# A helical minibinder against a Bartonella pyrophosphokinase

A tryptophan on a loop marks one end of this site on Bartonella 2-amino-4-hydroxy-6-hydroxymethyldihydropteridine pyrophosphokinase, an enzyme of folate synthesis. The structures and outcomes that follow all come from modelling, and none has been checked at the bench.

Target sequence: MKAWLGLGGNIGDVCSTFKNALTFLQETNELIVLTSSHLYKTSPWGRVDQNDFLNLCLLIETTLDPEKLLDKCLYVEKKSGRQRIEKWGPRTLDIDILAYENISYLKTEKLTLPHPFLTERAFVLRPLNDIAPELIISGKTIRQWNAEVVDDNIEKLNFEFIV

Starting binder, 81 residues: SQEEIERLEEAADDAFWDILAVQKRVEWVAFMLKRAEEAGAPGEEIADLRGMLERNQRKLRRLQRRFAELKRRLAEAEAAQ

Computed backbone of the complex, before any changes:
């Protein structure tokens, strides 16, 4: 089954964190990363005391059902995103399930698909448009959703990110 | 003992990561509730989302209490070394 993940971070060396996350996601035969988007940077609007946020999206192939995939994502967040500057400090990696093949809607106590932010946030839509412009979510393609959401604070980076 | 300290640290670490996961869920459900209210969604849908939010908020409070207790036990075990 295909699925789409969103990765985010703004603490420490985010590119290295993302590279480690790709490795940890693929540790077993349960998940293979097929494609990665470009990196996108969101600058804090008017706030000079916050780091830029980096985002990317992944297309994966997985044998894990949605809740087991969620467990895998949480495990990788814990393993890959931990920076031991402060024990039990802020998270350095955020992995969200954006969509899952053949599931148009799912709402459980733990998980909502499509992700609630998917059609609302440029930092999701821009990278998702790189890898899945024809994917239909809530009756429209990602290309259509992406064109409708305006955000002047997001920038595509010309950064090579090997899958 | 050192073994008890290690077990308490692992348990506290697990509880901490559970808190972070539930905090994300609370944020998402709150967003869905706000969006549904703004769209004038049916009262049954609003009540369902509100119930889900409340259940997740209770879970978060339980986890926070457990984490605080584990930290207290860890400090006591470390002081006894």
């Amino acid at each position: 089954m295909k699925a789409w993940l969103g990765l985010g971070g703004n603490i420490g060396d985010v590119c290295s964190t993302f590279k480690n996350a790709l490795t940890f996601l693929q540790e077993t035969n349960e998940l293979i990363v097929l494609t990665s988007s470009h990196l996108y940077k969101t600058s804090p609007w008017g706030r000079v005391d916050q780091n830029d946020f980096l985002n990317l999206c992944l297309l994966i192939e997985t044998t894990l059902d949605p809740e087991k995939l969620l467990d895998k994502c949480l495990y990788v967040e814990k393993k890959s995103g931990r920076q031991r500057i402060e024990k039990w400090g802020p998270r350095t990696l955020d992995i969200d399930i954006l969509a899952y093949e053949n599931i148009s809607y799912l709402k459980t106590e733990k998980l909502t698909l499509p992700h609630p932010f998917l059609t609302e946030r440029a930092f999701v839509l821009r990278p998702l448009n790189d890898i899945a412009p024809e994917l239909i979510i809530s009756g429209k393609t990602i290309r259509q959703w992406n064109a409708e959401v305006v955000d002047d604070n997001i920038e595509k980076l010309n950064f090579e990110f090997i899958v | 003992s050192q073994e008890e300290i290690e077990r308490l640290e692992e348990a506290a670490d697990d509880a901490f990561w559970d808190i972070l996961a539930v905090q994300k869920r609370v944020e998402w459900v709150a967003f869905m509730l706000k969006r549904a209210e703004e769209a004038g969604a049916p009262g049954e849908e609003i009540a369902d989302l509100r119930g889900m939010l409340e259940r997740n908020q209770r879970k978060l409070r339980r986890l926070q209490r457990r984490f605080a207790e584990l930290k207290r036990r860890l400090a006591e075990a470390e002081a006894a070394q």

That tryptophan is the target's Trp88. The binder lays its first helix from there across the acidic Glu77, Asp94 and Asp96 to the His115–Phe117 loop, while its second helix adds contacts at Trp88, Lys107 and Glu109. Every mutation is in the binder, and each mutant is compared with the incumbent, the best design so far.

## F16W

With F16W, predicted binding goes up. Phe16, in the first helix, lies against the target's Trp88. Tryptophan keeps that contact, extends to Gly89 and hydrogen-bonds to its backbone, plausibly through the indole NH that phenylalanine lacks. The binder's Lys24 stops packing on the target's Arg91, but the mutant becomes the incumbent.

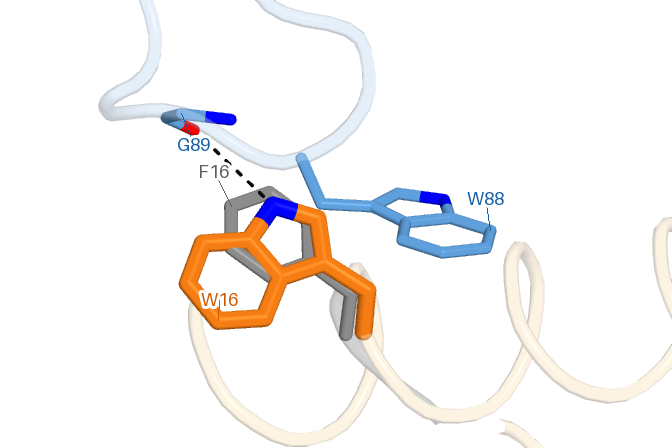
F16W beside the target's Trp88 and Gly89, with the old side chain in gray, the new one in orange and target residues in blue. Here and below, any dashes link polar atoms that lie close in one sampled model; the description keeps to bonds found in a majority of the models.

## A12G+L20D

A12G+L20D appears to compromise predicted binding severely. The model can no longer place the binder reliably. In the incumbent's first helix, Ala12 rests on the target's Trp88, and Leu20 packs against Arg91 and makes a backbone hydrogen bond with it. Glycine may loosen the helix, and aspartate replaces a greasy surface with a charge that is costly to bury. Either could be responsible, and both are dropped.

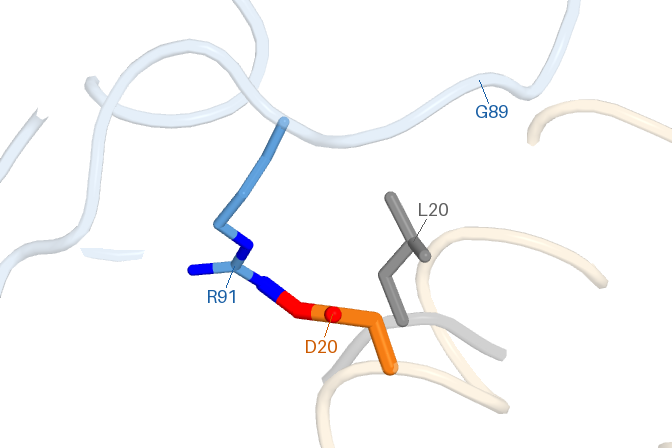
L20D near the target's Gly89 and Arg91.

## R25A

With R25A introduced, computed affinity falls sharply. Again no trustworthy complex emerges. Arg25, midway along the first helix, hydrogen-bonds to the target's Thr112 and to the backbone of Thr108 and Glu109, and lies along Lys110 and Leu111. A methyl group can replace neither its reach nor its donors, which suggests that Arg25 is an anchor. It stays.

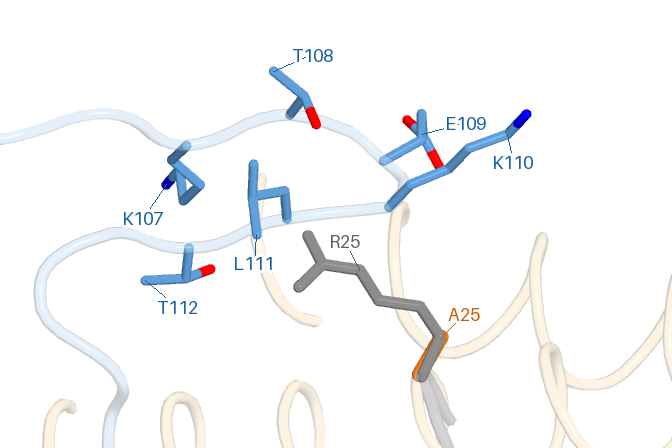
R25A against the target stretch from Lys107 to Thr112.

## D13F

The modelled verdict on D13F is detrimental. Asp13, early in the first helix, forms salt bridges with the target's Lys78 and Arg82 and a hydrogen bond to Trp88. Phenylalanine merely leans on Lys78, Gly81 and Arg82. The binder's Glu10 and Asp14 pick up Arg82, but its Trp17, Ala21 and Arg25 lose contacts. This basic patch seems to prefer a carboxylate, and Asp13 is retained.

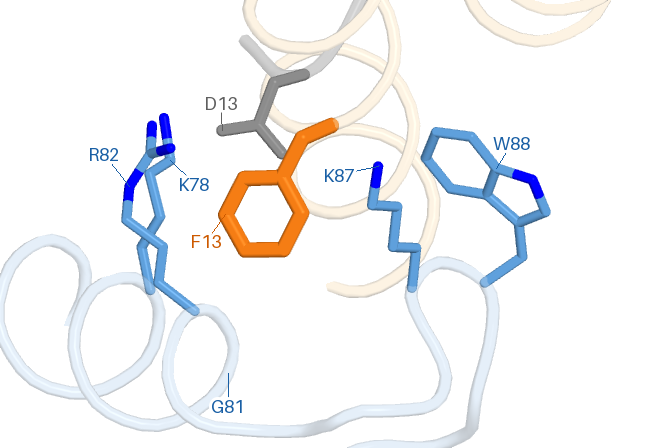
D13F among the target's Lys78, Gly81, Arg82, Lys87 and Trp88.

## V26I+E38A

For V26I+E38A, predicted binding stays about where it was. Both positions are in the first helix, and neither engages the target consistently before or after, which probably explains the indifference. The incumbent stands.

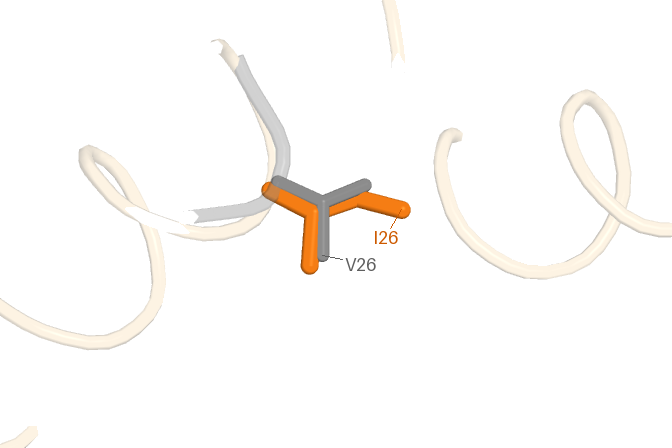
V26I, with no target residue near enough to draw.

## F31M

F31M appears neutral in the model. Phe31, late in the first helix, covers the target's Pro116 and Phe117. Methionine keeps only Phe117, which the binder's Met32 and Arg35 now also touch, perhaps making up the difference. The mutation is not adopted.

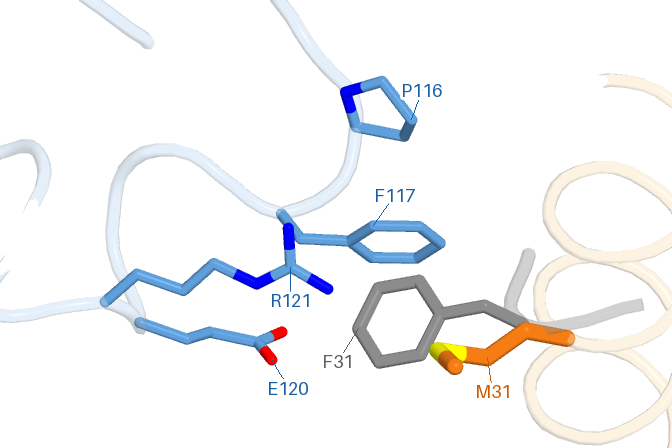
F31M facing the target's Pro116, Phe117, Glu120 and Arg121.

## W28E+P42D

With W28E+P42D, predicted affinity rises substantially. Trp28, in the first helix, packs against the target's His115 and Phe117. Glutamate touches both, adds Pro116 and hydrogen-bonds to His115, despite sitting near the like charge of Asp96. A slimmer side chain with an acceptor may suit this spot better than an indole.

Position 42, in the binder's connecting loop, has no lasting target contact either way. Still, it could affect the fold, so the gain belongs to the pair. This mutant is the new incumbent.

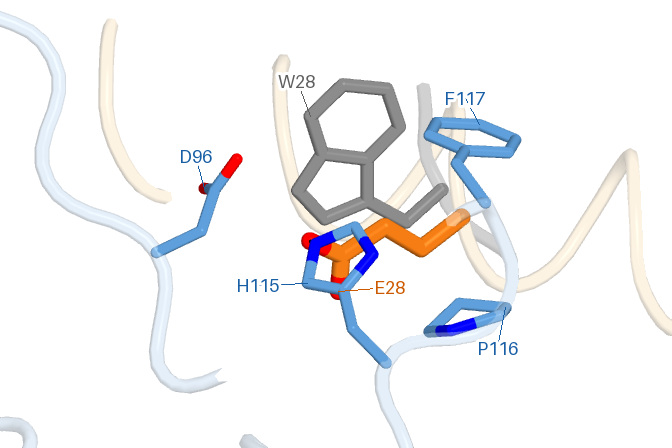
W28E beside the target's Asp96, His115, Pro116 and Phe117.

## E27N+M32R

E27N+M32R is judged strongly detrimental to modelled binding. In the first helix, Glu27 only grazes the target's Phe117, and asparagine loses even that. Met32 nestles against the target's Thr112 and Pro116, whereas arginine leaves them and just brushes Tyr105. The binder's Glu28 also comes off Pro116. Lost nonpolar packing is the likelier cause, though the mutations are not separated. Neither is kept.

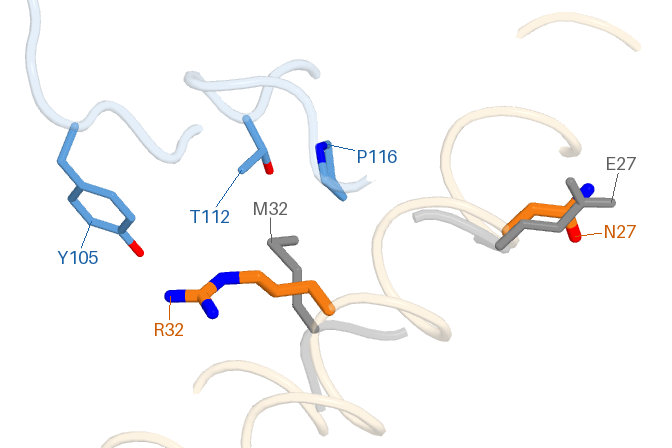
M32R and E27N, with the target's Tyr105, Thr112 and Pro116.

## M52R

With M52R, predicted binding drops steeply. Met52, in the second helix, packs against the target's Lys107. Arginine does too, but puts a positive charge next to it and hydrogen-bonds to the backbone of Thr108. Meanwhile the binder's Arg25 loses its hold on Thr108, Leu111 and Thr112. I read this as repulsion compounded by competition with the anchor. Met52 remains.

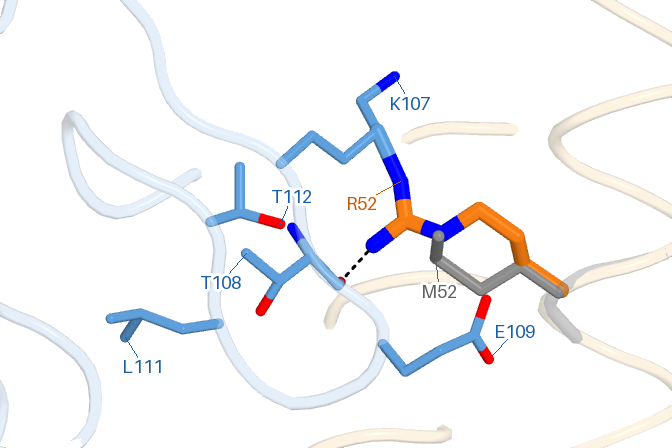
M52R near the target's Lys107, Thr108, Glu109, Leu111 and Thr112.

## R25H

R25H appears to weaken computed binding. Histidine packs on the target's Glu109 and Lys110 and hydrogen-bonds to their backbone, but gives up arginine's contacts with Thr108, Leu111 and Thr112. A shorter polar side chain seems to do part of the job, more than alanine manages. The incumbent keeps Arg25.

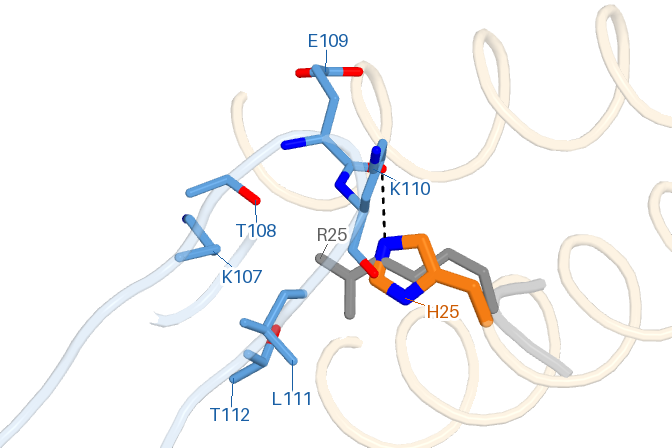
R25H alongside target residues Lys107 through Thr112.

## W16Q

With W16Q introduced, predicted affinity holds roughly steady. Glutamine gives up tryptophan's packing and hydrogen bond at the target's Gly89. It still lies on Trp88, and it hydrogen-bonds to that residue's backbone and to Arg84. The exchange looks even, so an aromatic ring seems optional here. Trp16 stays.

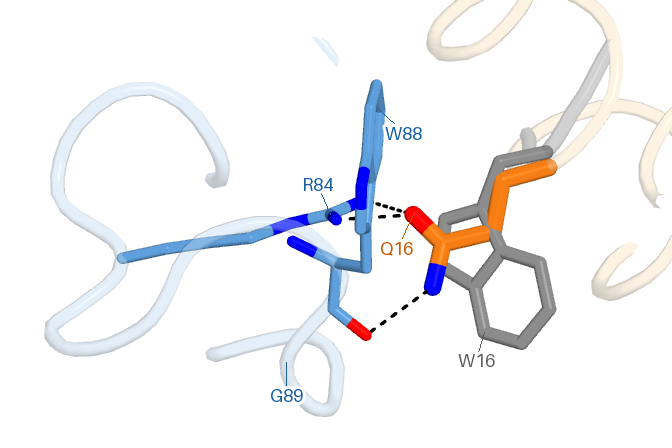
W16Q with the target's Arg84, Trp88 and Gly89.

## E9K+R25F

The computed verdict on E9K+R25F is heavily unfavorable. The binder has no dependable placement. Glu9, near the start of the first helix, pairs with the target's Lys87, so lysine would turn attraction into repulsion. Phenylalanine at 25 has none of arginine's side-chain donors. The other position 25 mutants suggest that this could suffice, but the share due to E9K is unknown. Both are discarded.

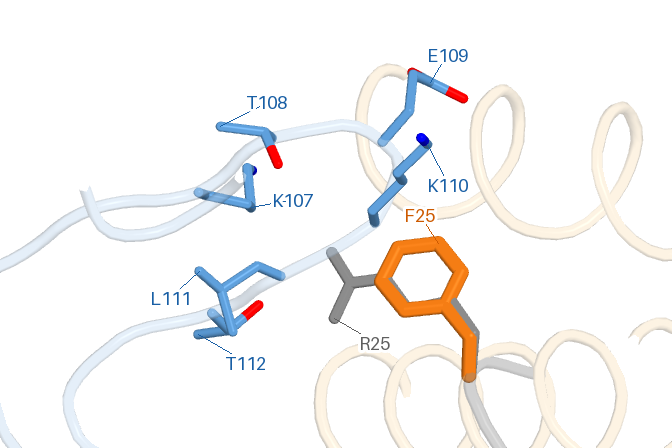
R25F, overlaid on the earlier design's pose, beside the target's Lys107 to Thr112.

## M32I

For M32I, modelled binding changes little. Isoleucine covers the target's Thr112 and Pro116 as methionine does, although the binder's Glu28 no longer packs on His115. Taken with the arginine mutant, this suggests that nonpolar character matters more than exact shape. The incumbent is unchanged.

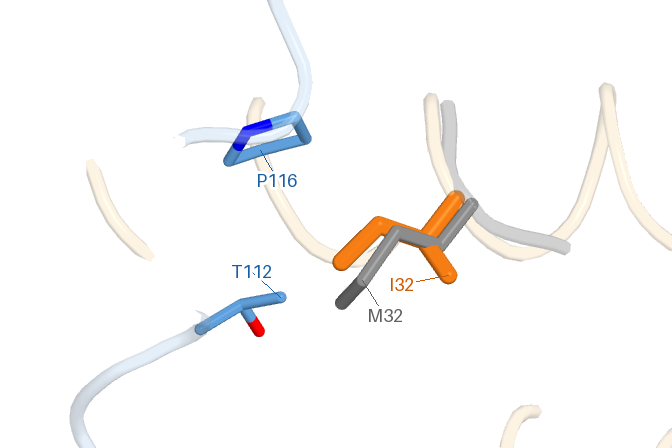
M32I against the target's Thr112 and Pro116.

## W16F

W16F appears to leave predicted binding about the same. Restoring phenylalanine preserves packing on the target's Trp88 and removes the contacts with Gly89. Tryptophan's earlier advantage thus fails to show now that Glu28 and Asp42 are present, and the contacts do not say why. The Gly89 hydrogen bond is apparently dispensable, though Trp16 is carried forward.

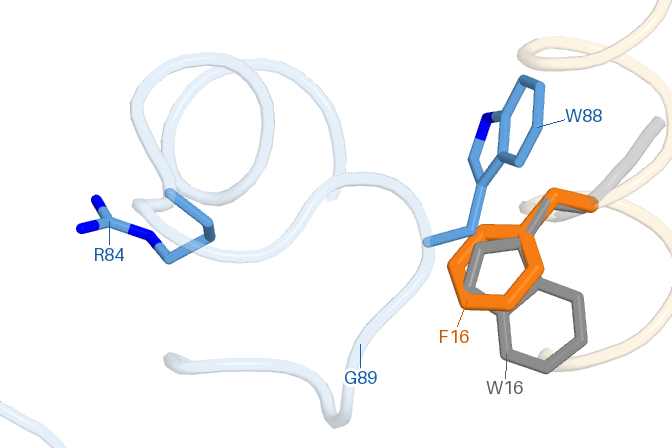
W16F near the target's Arg84, Trp88 and Gly89.

## K24H+R55E

With K24H+R55E, computed affinity falls a long way. Lys24, central in the first helix, forms salt bridges with the target's Glu77, Asp94 and Asp96 and hydrogen-bonds to the backbone of Ile95. Histidine, shorter and mostly uncharged, manages only a hydrogen bond to Asp96 and packing on Arg91. On the second helix, Arg55 pairs with the target's Glu109, where glutamate brings like charges together. Both changes plausibly hurt, in unknown proportion, and neither is adopted.

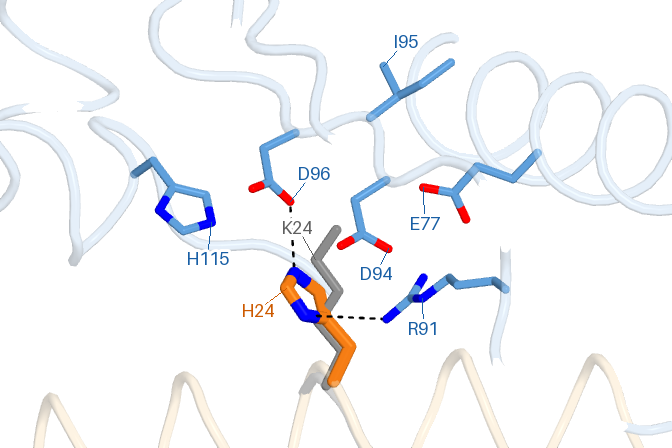
K24H amid the target's Glu77, Arg91, Asp94, Ile95, Asp96 and His115.

## F31H

The model finds F31H inconsequential. In this incumbent, Phe31 touches the target's Pro116, Phe117 and Glu120. Histidine keeps the packing on Pro116 and Phe117 and hydrogen-bonds to Glu120 instead. As with methionine, the position seems accommodating, and Phe31 stays.

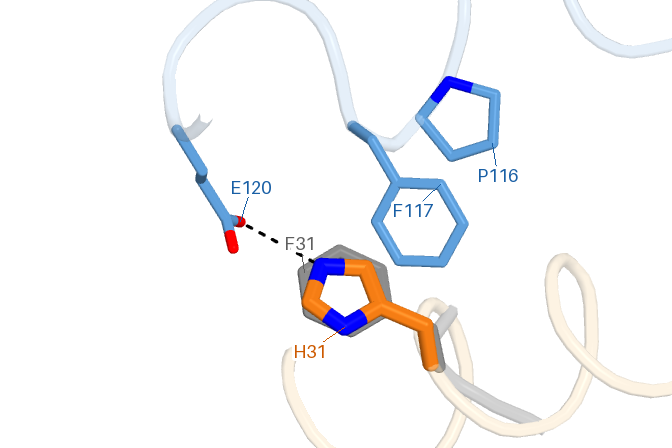
F31H facing the target's Pro116, Phe117 and Glu120.

## The design with F16W+W28E+P42D

The best design overall carries F16W+W28E+P42D. Its interface is modelled with confidence, and it is predicted to bind much better than the starting design.

Final sequence: SQEEIERLEEAADDAWWDILAVQKRVEEVAFMLKRAEEAGADGEEIADLRGMLERNQRKLRRLQRRFAELKRRLAEAEAAQ

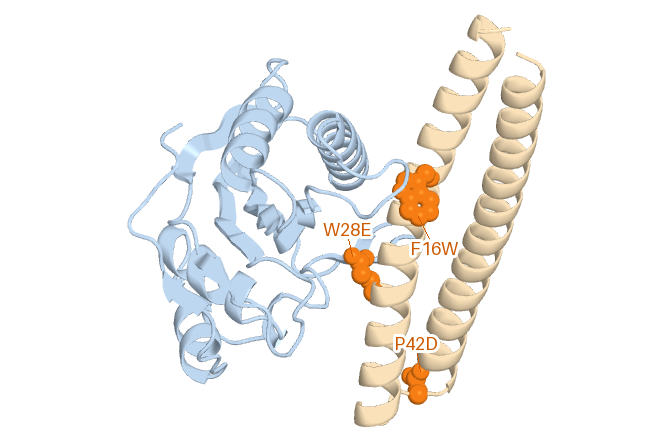
The whole final complex, with the target pale blue, the binder pale orange and the side chains that differ from the start as orange spheres.

## What this target wants

The predictions most clearly favor arginine at binder position 25, a long donor reaching the target's Thr108–Thr112 stretch. Beside it they favor uncharged Met52 against the target's Lys107, and Asp13 toward the basic Lys78 and Arg82, although those salt bridges are not evident in the final model.

Evidence from paired mutations is less direct. It supports the binder's Lys24 in the target's acidic cluster, Arg55 opposite Glu109, Ala12 on Trp88 and Leu20 on Arg91. The largest predicted gain comes from Glu28, facing the target's His115, together with Asp42. Binder position 32 seems to need a nonpolar side chain, methionine or isoleucine, over the target's Thr112 and Pro116.

There is latitude at position 16, where tryptophan, phenylalanine and glutamine all lie on the target's Trp88, and at 31, where phenylalanine, methionine and histidine all meet its Phe117. The models argue against replacing Arg25, crowding it with another positive charge, trading salt bridges for hydrophobic bulk, or putting charges at binder positions 20 and 32.